Q: A histidine sits on one of the target's helices, next to the strand that ends the chain. What is this protein, and what is set against it?

A: It is TusD, from the TusBCD sulfur relay complex of Gammaproteobacteria, facing a 72-residue minibinder. All structures and binding effects here are model predictions, not experimental findings.

Q: Here is the target: MKFNLLINPIHSWQDSNDHALILVQSMINHGHQINAVFFYGESSQIAAKPDFQISWKKLIQQQTFDLLICRTMIEYHEIKPQLEPEFKIVGMGHLTLAMEQSDRTVELV

And here is the starting binder: MISPRKSSTSTVKGYIDGLSPEELKDFFRVVAEASDEVVLYSDADEEVQEEIRRYLKEKYGLDAIFIRPSDQ

A model of the two together, with the target as the first chain:
């Protein structure tokens, strides 16, 4: 099965990010494919946190997929990005396209 | 007042209608590794929902909450 993951924290974005890494690793271990991971809400702060980005770079080495950060949230939080090359800042049209290219979109809150 | 980072409350939410029984079991196995609670978007009737809820609780200790997409 091919998944998108939407990270949209309601408590701690760092905790949601940690659980997202576990979920994606579980998907890979069980033979599923990842199309894209979207960093929405407070998780958009990952754009300025290279230490948190490194963990995702390690997962990309196991299976290539998109790491996409919400442009609106970057602007809203006035984040100054320090992005590794694997991460992209995108608009809402990317989510629609990703949903068309995958079997399921899963939200993590 | 600033709340300390004392617990993880991450919840996985997913649409499950149209999944085969095998795909459903694989989905649940994947989710159970990352969370103790799952929100399932499904139009399945109550009998099917209760069967799934029991399965998830017994096998994984996973609490399932159902939301009908047609009710939104």
């Amino acid at each position: 099965m091919k998944f998108n993951l939407l990270i949209n924290p309601i408590h701690s974005w760092q905790d949601s990010n940690d659980h997202a890494l576990i979920l994606v690793q579980s998907m890979i271990n069980h033979g599923h494919q990842i199309n894209a991971v979207f960093f929405y809400g407070e998780s958009s702060q990952i754009a300025a946190k290279p230490d948190f980005q490194i963990s995702w770079k390690k997962l990309i080495q196991q299976q290539t997929f998109d790491l996409l950060i919400c442009r609106t949230m970057i602007e809203y939080h006035e984040i100054k990005p320090q992005l590794e090359p694997e991460f992209k800042i995108v608009g809402m049209g990317h989510l629609t396209l990703a949903m068309e290219q995958s079997d399921r979109t899963v939200e993590l809150v | 007042m600033i709340s300390p980072r004392k617990s993880s409350t991450s919840t996985v939410k997913g649409y499950i209608d149209g999944l085969s029984p095998e795909e459903l079991k694989d989905f649940f196995r994947v989710v159970a590794e990352a969370s103790d609670e799952v929100v399932l978007y499904s139009d399945a009737d109550e009998e099917v929902q209760e069967e799934i809820r029991r399965y998830l609780k017994e096998k994984y200790g996973l609490d399932a909450i159902f939301i009908r997409p047609s009710d939104q």

How do they meet?

A: A binder strand pairs with the target's end strand at Glu107 and Val109, and binder Ser10 hydrogen-bonds to that histidine, His19. A binder helix lies across target Leu23, Ser26, Met27 and His30. Every mutation is in the binder and is made on the incumbent, the best design so far.

Q: What does Ile16 to Glu do?

A: Computed binding goes down sharply, and no reliable pose emerges. This loop isoleucine only grazes target Arg104, so contacts explain little; it may support the binder's own fold.

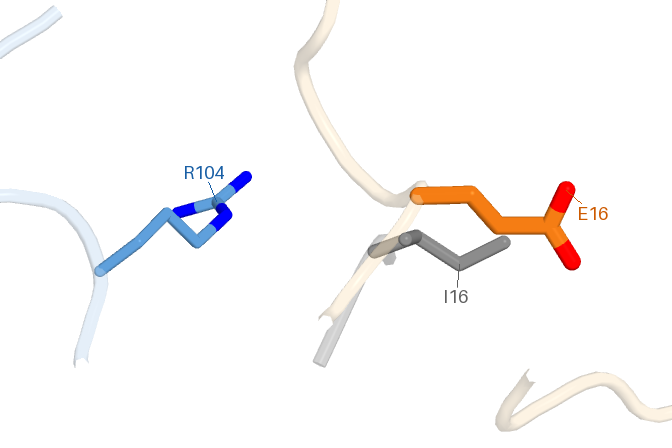
Ile16 to Glu near target Arg104, with the old side chain gray, the new one orange and target residues blue. Each close-up shows one of several predicted models, with close polar atoms joined by dashes; the discussion ignores those that don't recur across predictions.

Q: And Arg5 to Leu, Val31 to Pro and Glu33 to Lys?

A: The mutant comes out far behind in the prediction, its placement uncertain. Proline could disrupt the helix, and lysine cannot accept hydrogen bonds from target Ser26 and His30 as glutamate can. The effects cannot be separated.

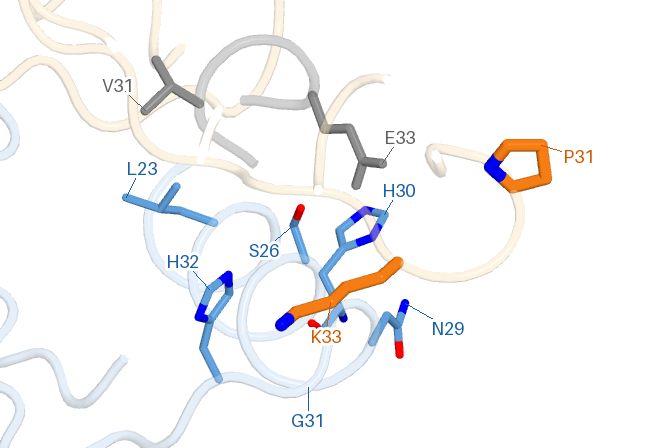
Glu33 to Lys and Val31 to Pro, overlaid on the earlier pose, near target Leu23, Ser26 and His30.

Q: Ser8 to Asp, Val12 to Ile and Gly18 to Ser?

A: They are predicted to be very damaging, leaving no trustworthy pose. All three original residues merely brush the target, Val12 near Leu23 and Val106, so the cause is unclear.

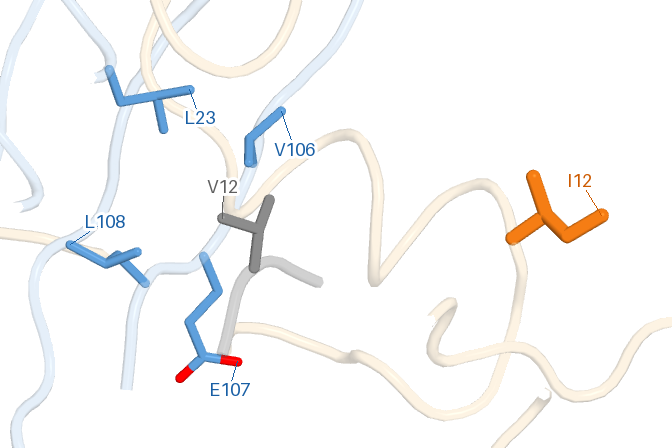
Val12 to Ile, overlaid on the earlier pose, near target Leu23, Val106 and Leu108.

Q: What about Ser10 to Gly?

A: Computed binding goes down, and the pose becomes uncertain. Serine bonds to target His19 and rests against Leu108. Glycine lacks the hydroxyl and may also loosen the strand.

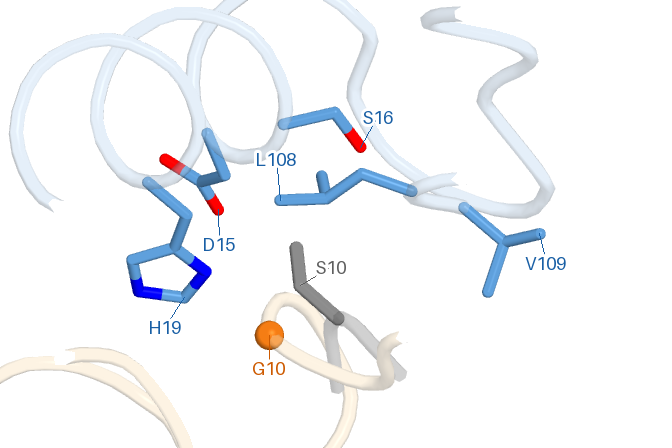
Ser10 to Gly beside target His19 and Leu108.

Q: Asp17 to Glu with Ala34 to Arg?

A: This pair falls far behind in the prediction, without a dependable pose. Asp17 bonds through backbone to target Arg104, while Ala34 sits against target Leu23. A long, charged arginine may fit poorly there, though it is not tested alone.

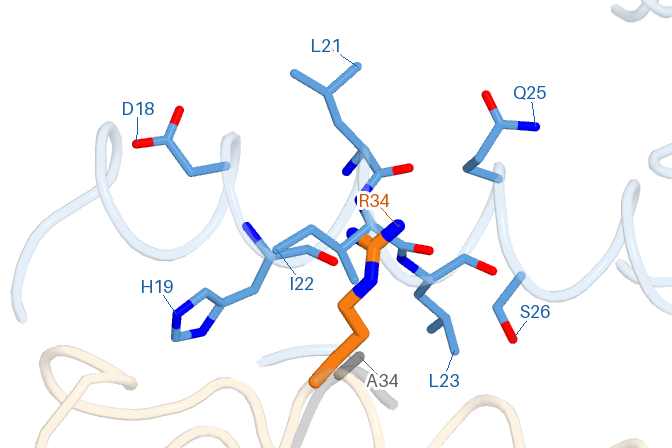
Ala34 to Arg, overlaid on the earlier pose, near target Ile22 and Leu23.

Q: How does Lys13 to Arg fare?

A: It is predicted to be advantageous and becomes the incumbent. Arginine keeps the backbone pairing with target Glu107 and the contact with Val109. Binder Ser35 gains a bond to target His19, but Tyr15 loses one to target Arg104, so the contacts offer no clear explanation.

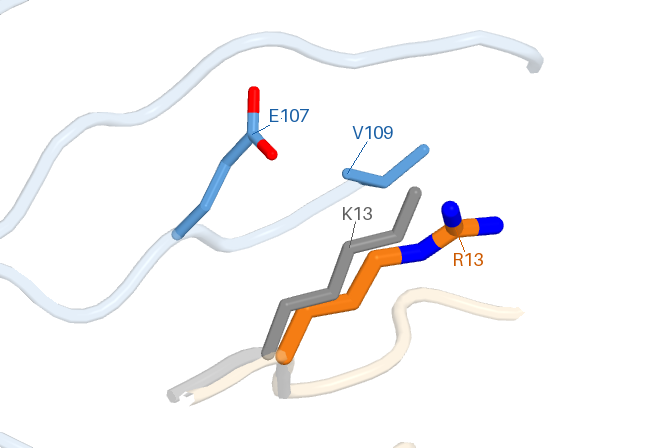
Lys13 to Arg beside target Glu107 and Val109.

Q: Gly18 to Leu, Asp26 to Glu and Phe27 to Leu?

A: Computed binding drops steeply, and no pose is convincing. In the incumbent, Asp26 touches target His32 and Phe27 meets target Phe3. Losing that aromatic pairing may hurt, as may losing the loop's flexible glycine.

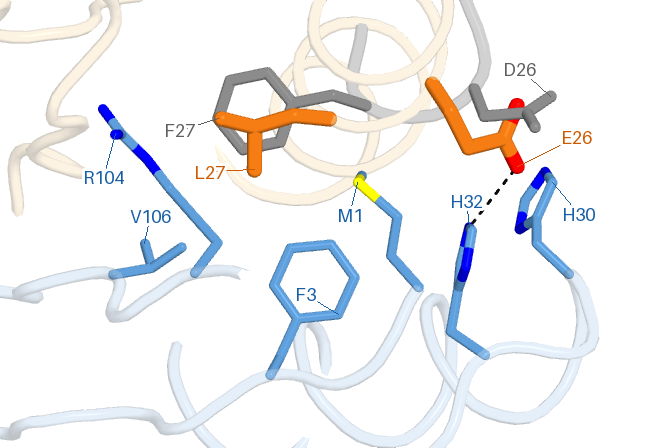
Asp26 to Glu and Phe27 to Leu near target Phe3, His30 and His32.

Q: Ser8 to Gly, Tyr15 to Glu and Val30 to Met?

A: The mutant comes out ahead in the prediction, and all three carry forward. Valine touches target Ser26, Met27 and His30; the longer methionine also reaches Phe3 and His32. Positions 8 and 15 stay peripheral, so fuller packing is a plausible but unisolated cause.

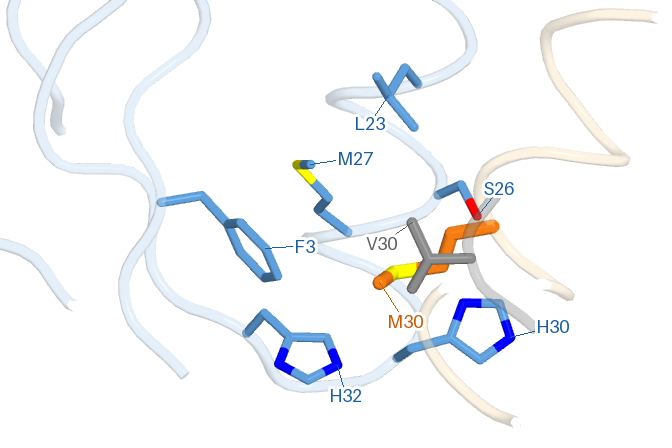
Val30 to Met among target Phe3, Ser26, Met27, His30 and His32.

Q: Ser7 to Gly, Asp26 to Glu and Asp36 to Leu?

A: Together they are predicted to be severely damaging, with no settled pose. The incumbent has a backbone bond from Ser7 to target His19 and a bond from Asp26 to target His32, either of which could be disturbed. Asp36 has no lasting contact.

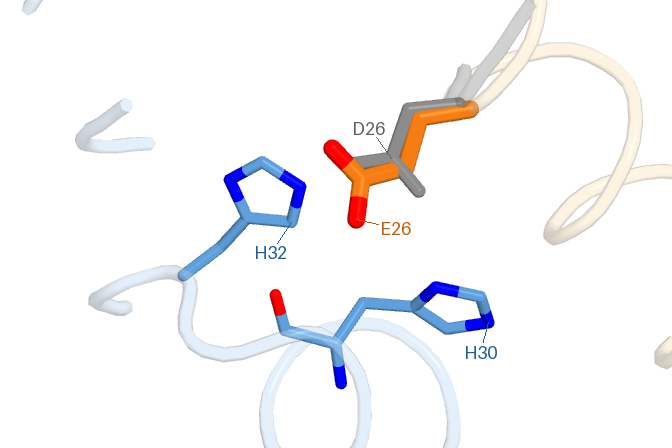
Asp26 to Glu near target His30 and His32.

Q: What happens with Gly14 to Val?

A: It is predicted to be tolerated, about level with the incumbent, and is not kept. Valine suits a strand and adds contact with target Val106, but binder Val12 loses target Leu108, perhaps offsetting that.

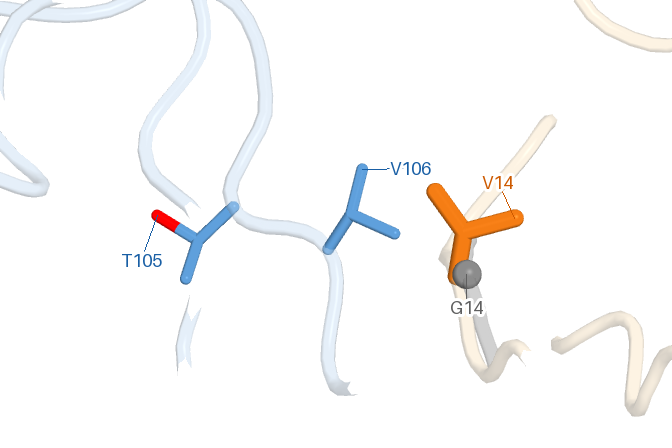
Gly14 to Val beside target Thr105 and Val106.

Q: And Ser7 to Gly with Asp36 to Leu, leaving Asp26 in place?

A: Computed binding again goes far down, with no credible pose. The drop therefore does not require Glu26. Glycine might unsettle the loop at target His19, or leucine might not fit this design.

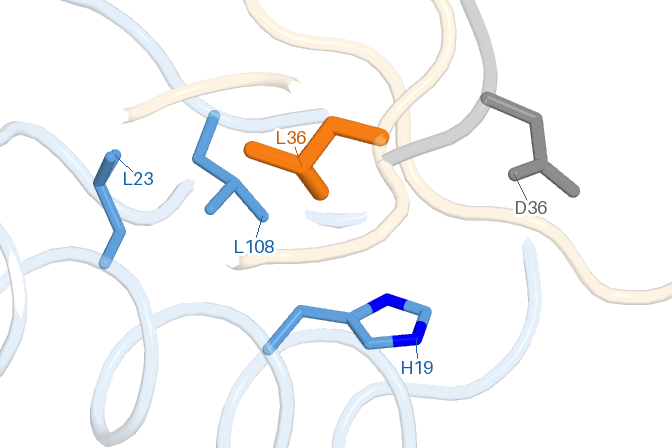
Asp36 to Leu near target His19, Leu23 and Leu108.

Q: Thr9 to Leu and Ser20 to Thr?

A: In the prediction, this mutant comes out behind. Threonine at position 9 rests on target His11, whereas leucine only skims it, which may be the cost. Position 20 makes no stable contact either way.

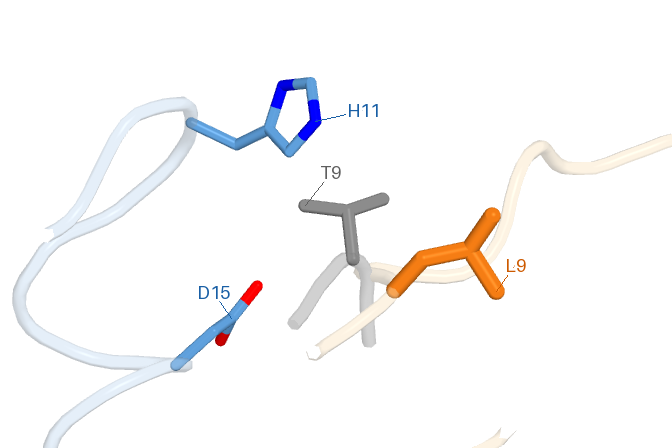
Thr9 to Leu near target His11 and Asp15.

Q: Asp26 to Glu, Met30 to Thr and Glu33 to Asn?

A: Computed binding goes down. Glu26 touches target His32 without aspartate's hydrogen bond. Thr30 bonds to that histidine but misses target Phe3 and His30, and the shorter Asn33 loses target Ser26. Binder Ser10 also loses its bond to target His19. Any of these could contribute.

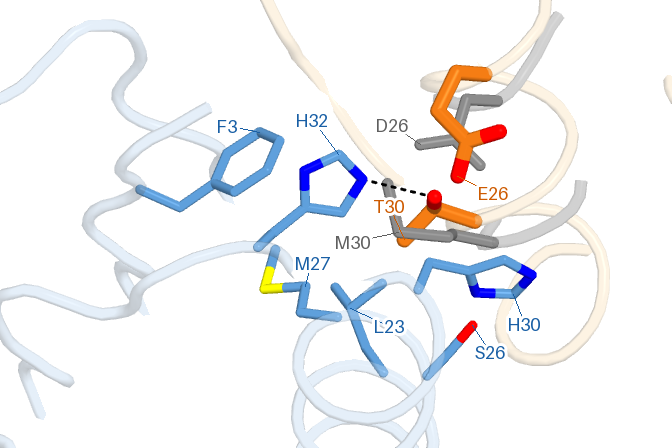
Met30 to Thr and Asp26 to Glu near target Phe3, His30 and His32.

Q: What about Ser10 to Ile?

A: It is predicted to be highly damaging, and the pose is unresolved. Isoleucine cannot replace the hydroxyl's bond to target His19 and may crowd it. With glycine also behind, the position seems to need a small polar side chain.

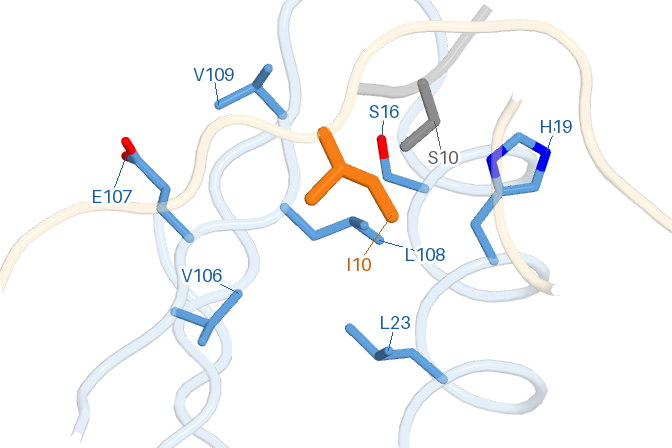
Ser10 to Ile, overlaid on the earlier pose, near target His19 and Leu108.

Q: Arg29 to Thr, Met30 to Asn and Ala34 to Ser?

A: The prediction puts this mutant far behind, with no firm placement. It removes Arg29, which bonds to target His30, and puts polar groups where Met30 meets target Phe3 and Met27 and where Ala34 meets target Ile22 and Leu23. Those greasy surfaces probably prefer nonpolar partners.

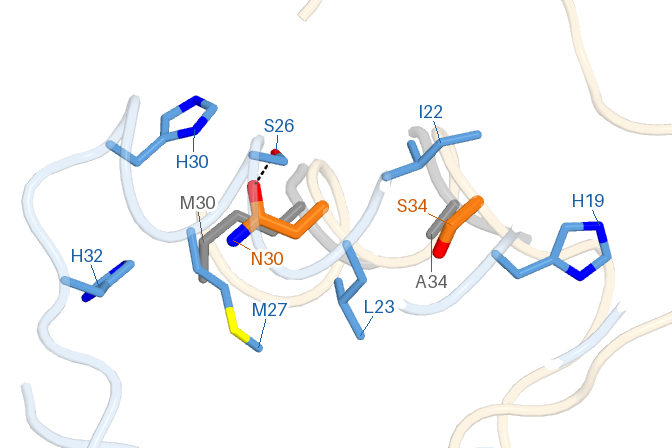
Met30 to Asn and Ala34 to Ser near target Ile22, Leu23 and Met27.

Q: Gly14 to Val with Asp36 to Leu?

A: Computed binding goes up strongly, making this the incumbent. Val14 meets target Val106, and Leu36 nestles against target His19, Leu23 and Leu108, where aspartate has no regular contact. Valine alone changes little, so leucine probably matters, covering a largely nonpolar patch. Since leucine fares badly alongside Gly7 without Val14, its benefit seems to depend on context.

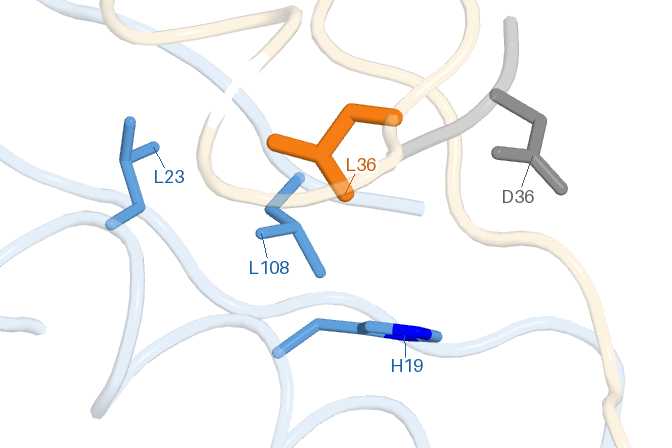
Asp36 to Leu against target His19, Leu23 and Leu108.

Q: And Ser7 to Gly alone?

A: It is predicted to be tolerated, with little change, so the incumbent stays. Ser7 no longer holds target His19 in this design, and glycine just grazes target Asp15. The earlier drops may reflect a loop contact now dispensable, or Leu36 needing Val14.

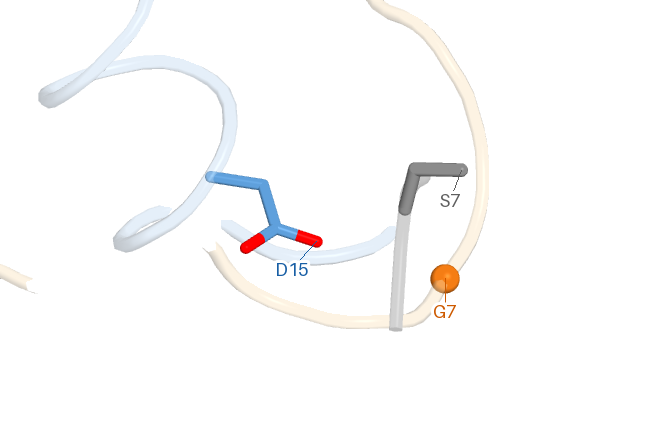
Ser7 to Gly near target Asp15.

Q: Which design is best overall?

A: The one carrying Gly8, Arg13, Val14, Glu15, Met30 and Leu36. It comes out far ahead of the start in the prediction, with a confidently modelled interface in which Arg13 forms a salt bridge to target Glu107.

Its sequence is: MISPRKSGTSTVRVEIDGLSPEELKDFFRMVAEASLEVVLYSDADEEVQEEIRRYLKEKYGLDAIFIRPSDQ

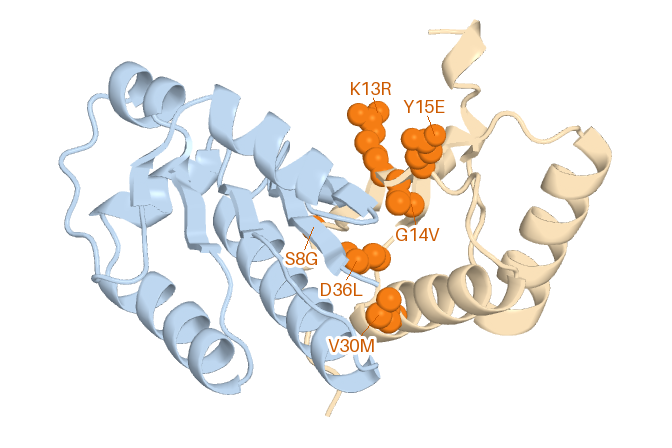
The whole final complex, with the target pale blue, the binder pale orange and side chains that differ from the start as orange spheres.

Q: What does this target want from a binder?

A: The predictions favor a strand paired with target Glu107 and Val109, carrying a small hydroxyl at position 10 for target His19 and arginine at 13. They favor nonpolar cover: Val14 on target Val106 together with Leu36 on target Leu23 and Leu108, Phe27 and Met30 by target Phe3, and a small Ala34 against target Ile22 and Leu23. Binder Asp26 and Glu33 supply hydrogen bonds to the target's Ser26, His30 and His32.

They disfavor glycine or isoleucine at position 10 and glutamate at 16. Less certainly, because these mutations come in groups, they argue against proline in the helix, polar side chains at 30 and 34, and a longer acid at 26.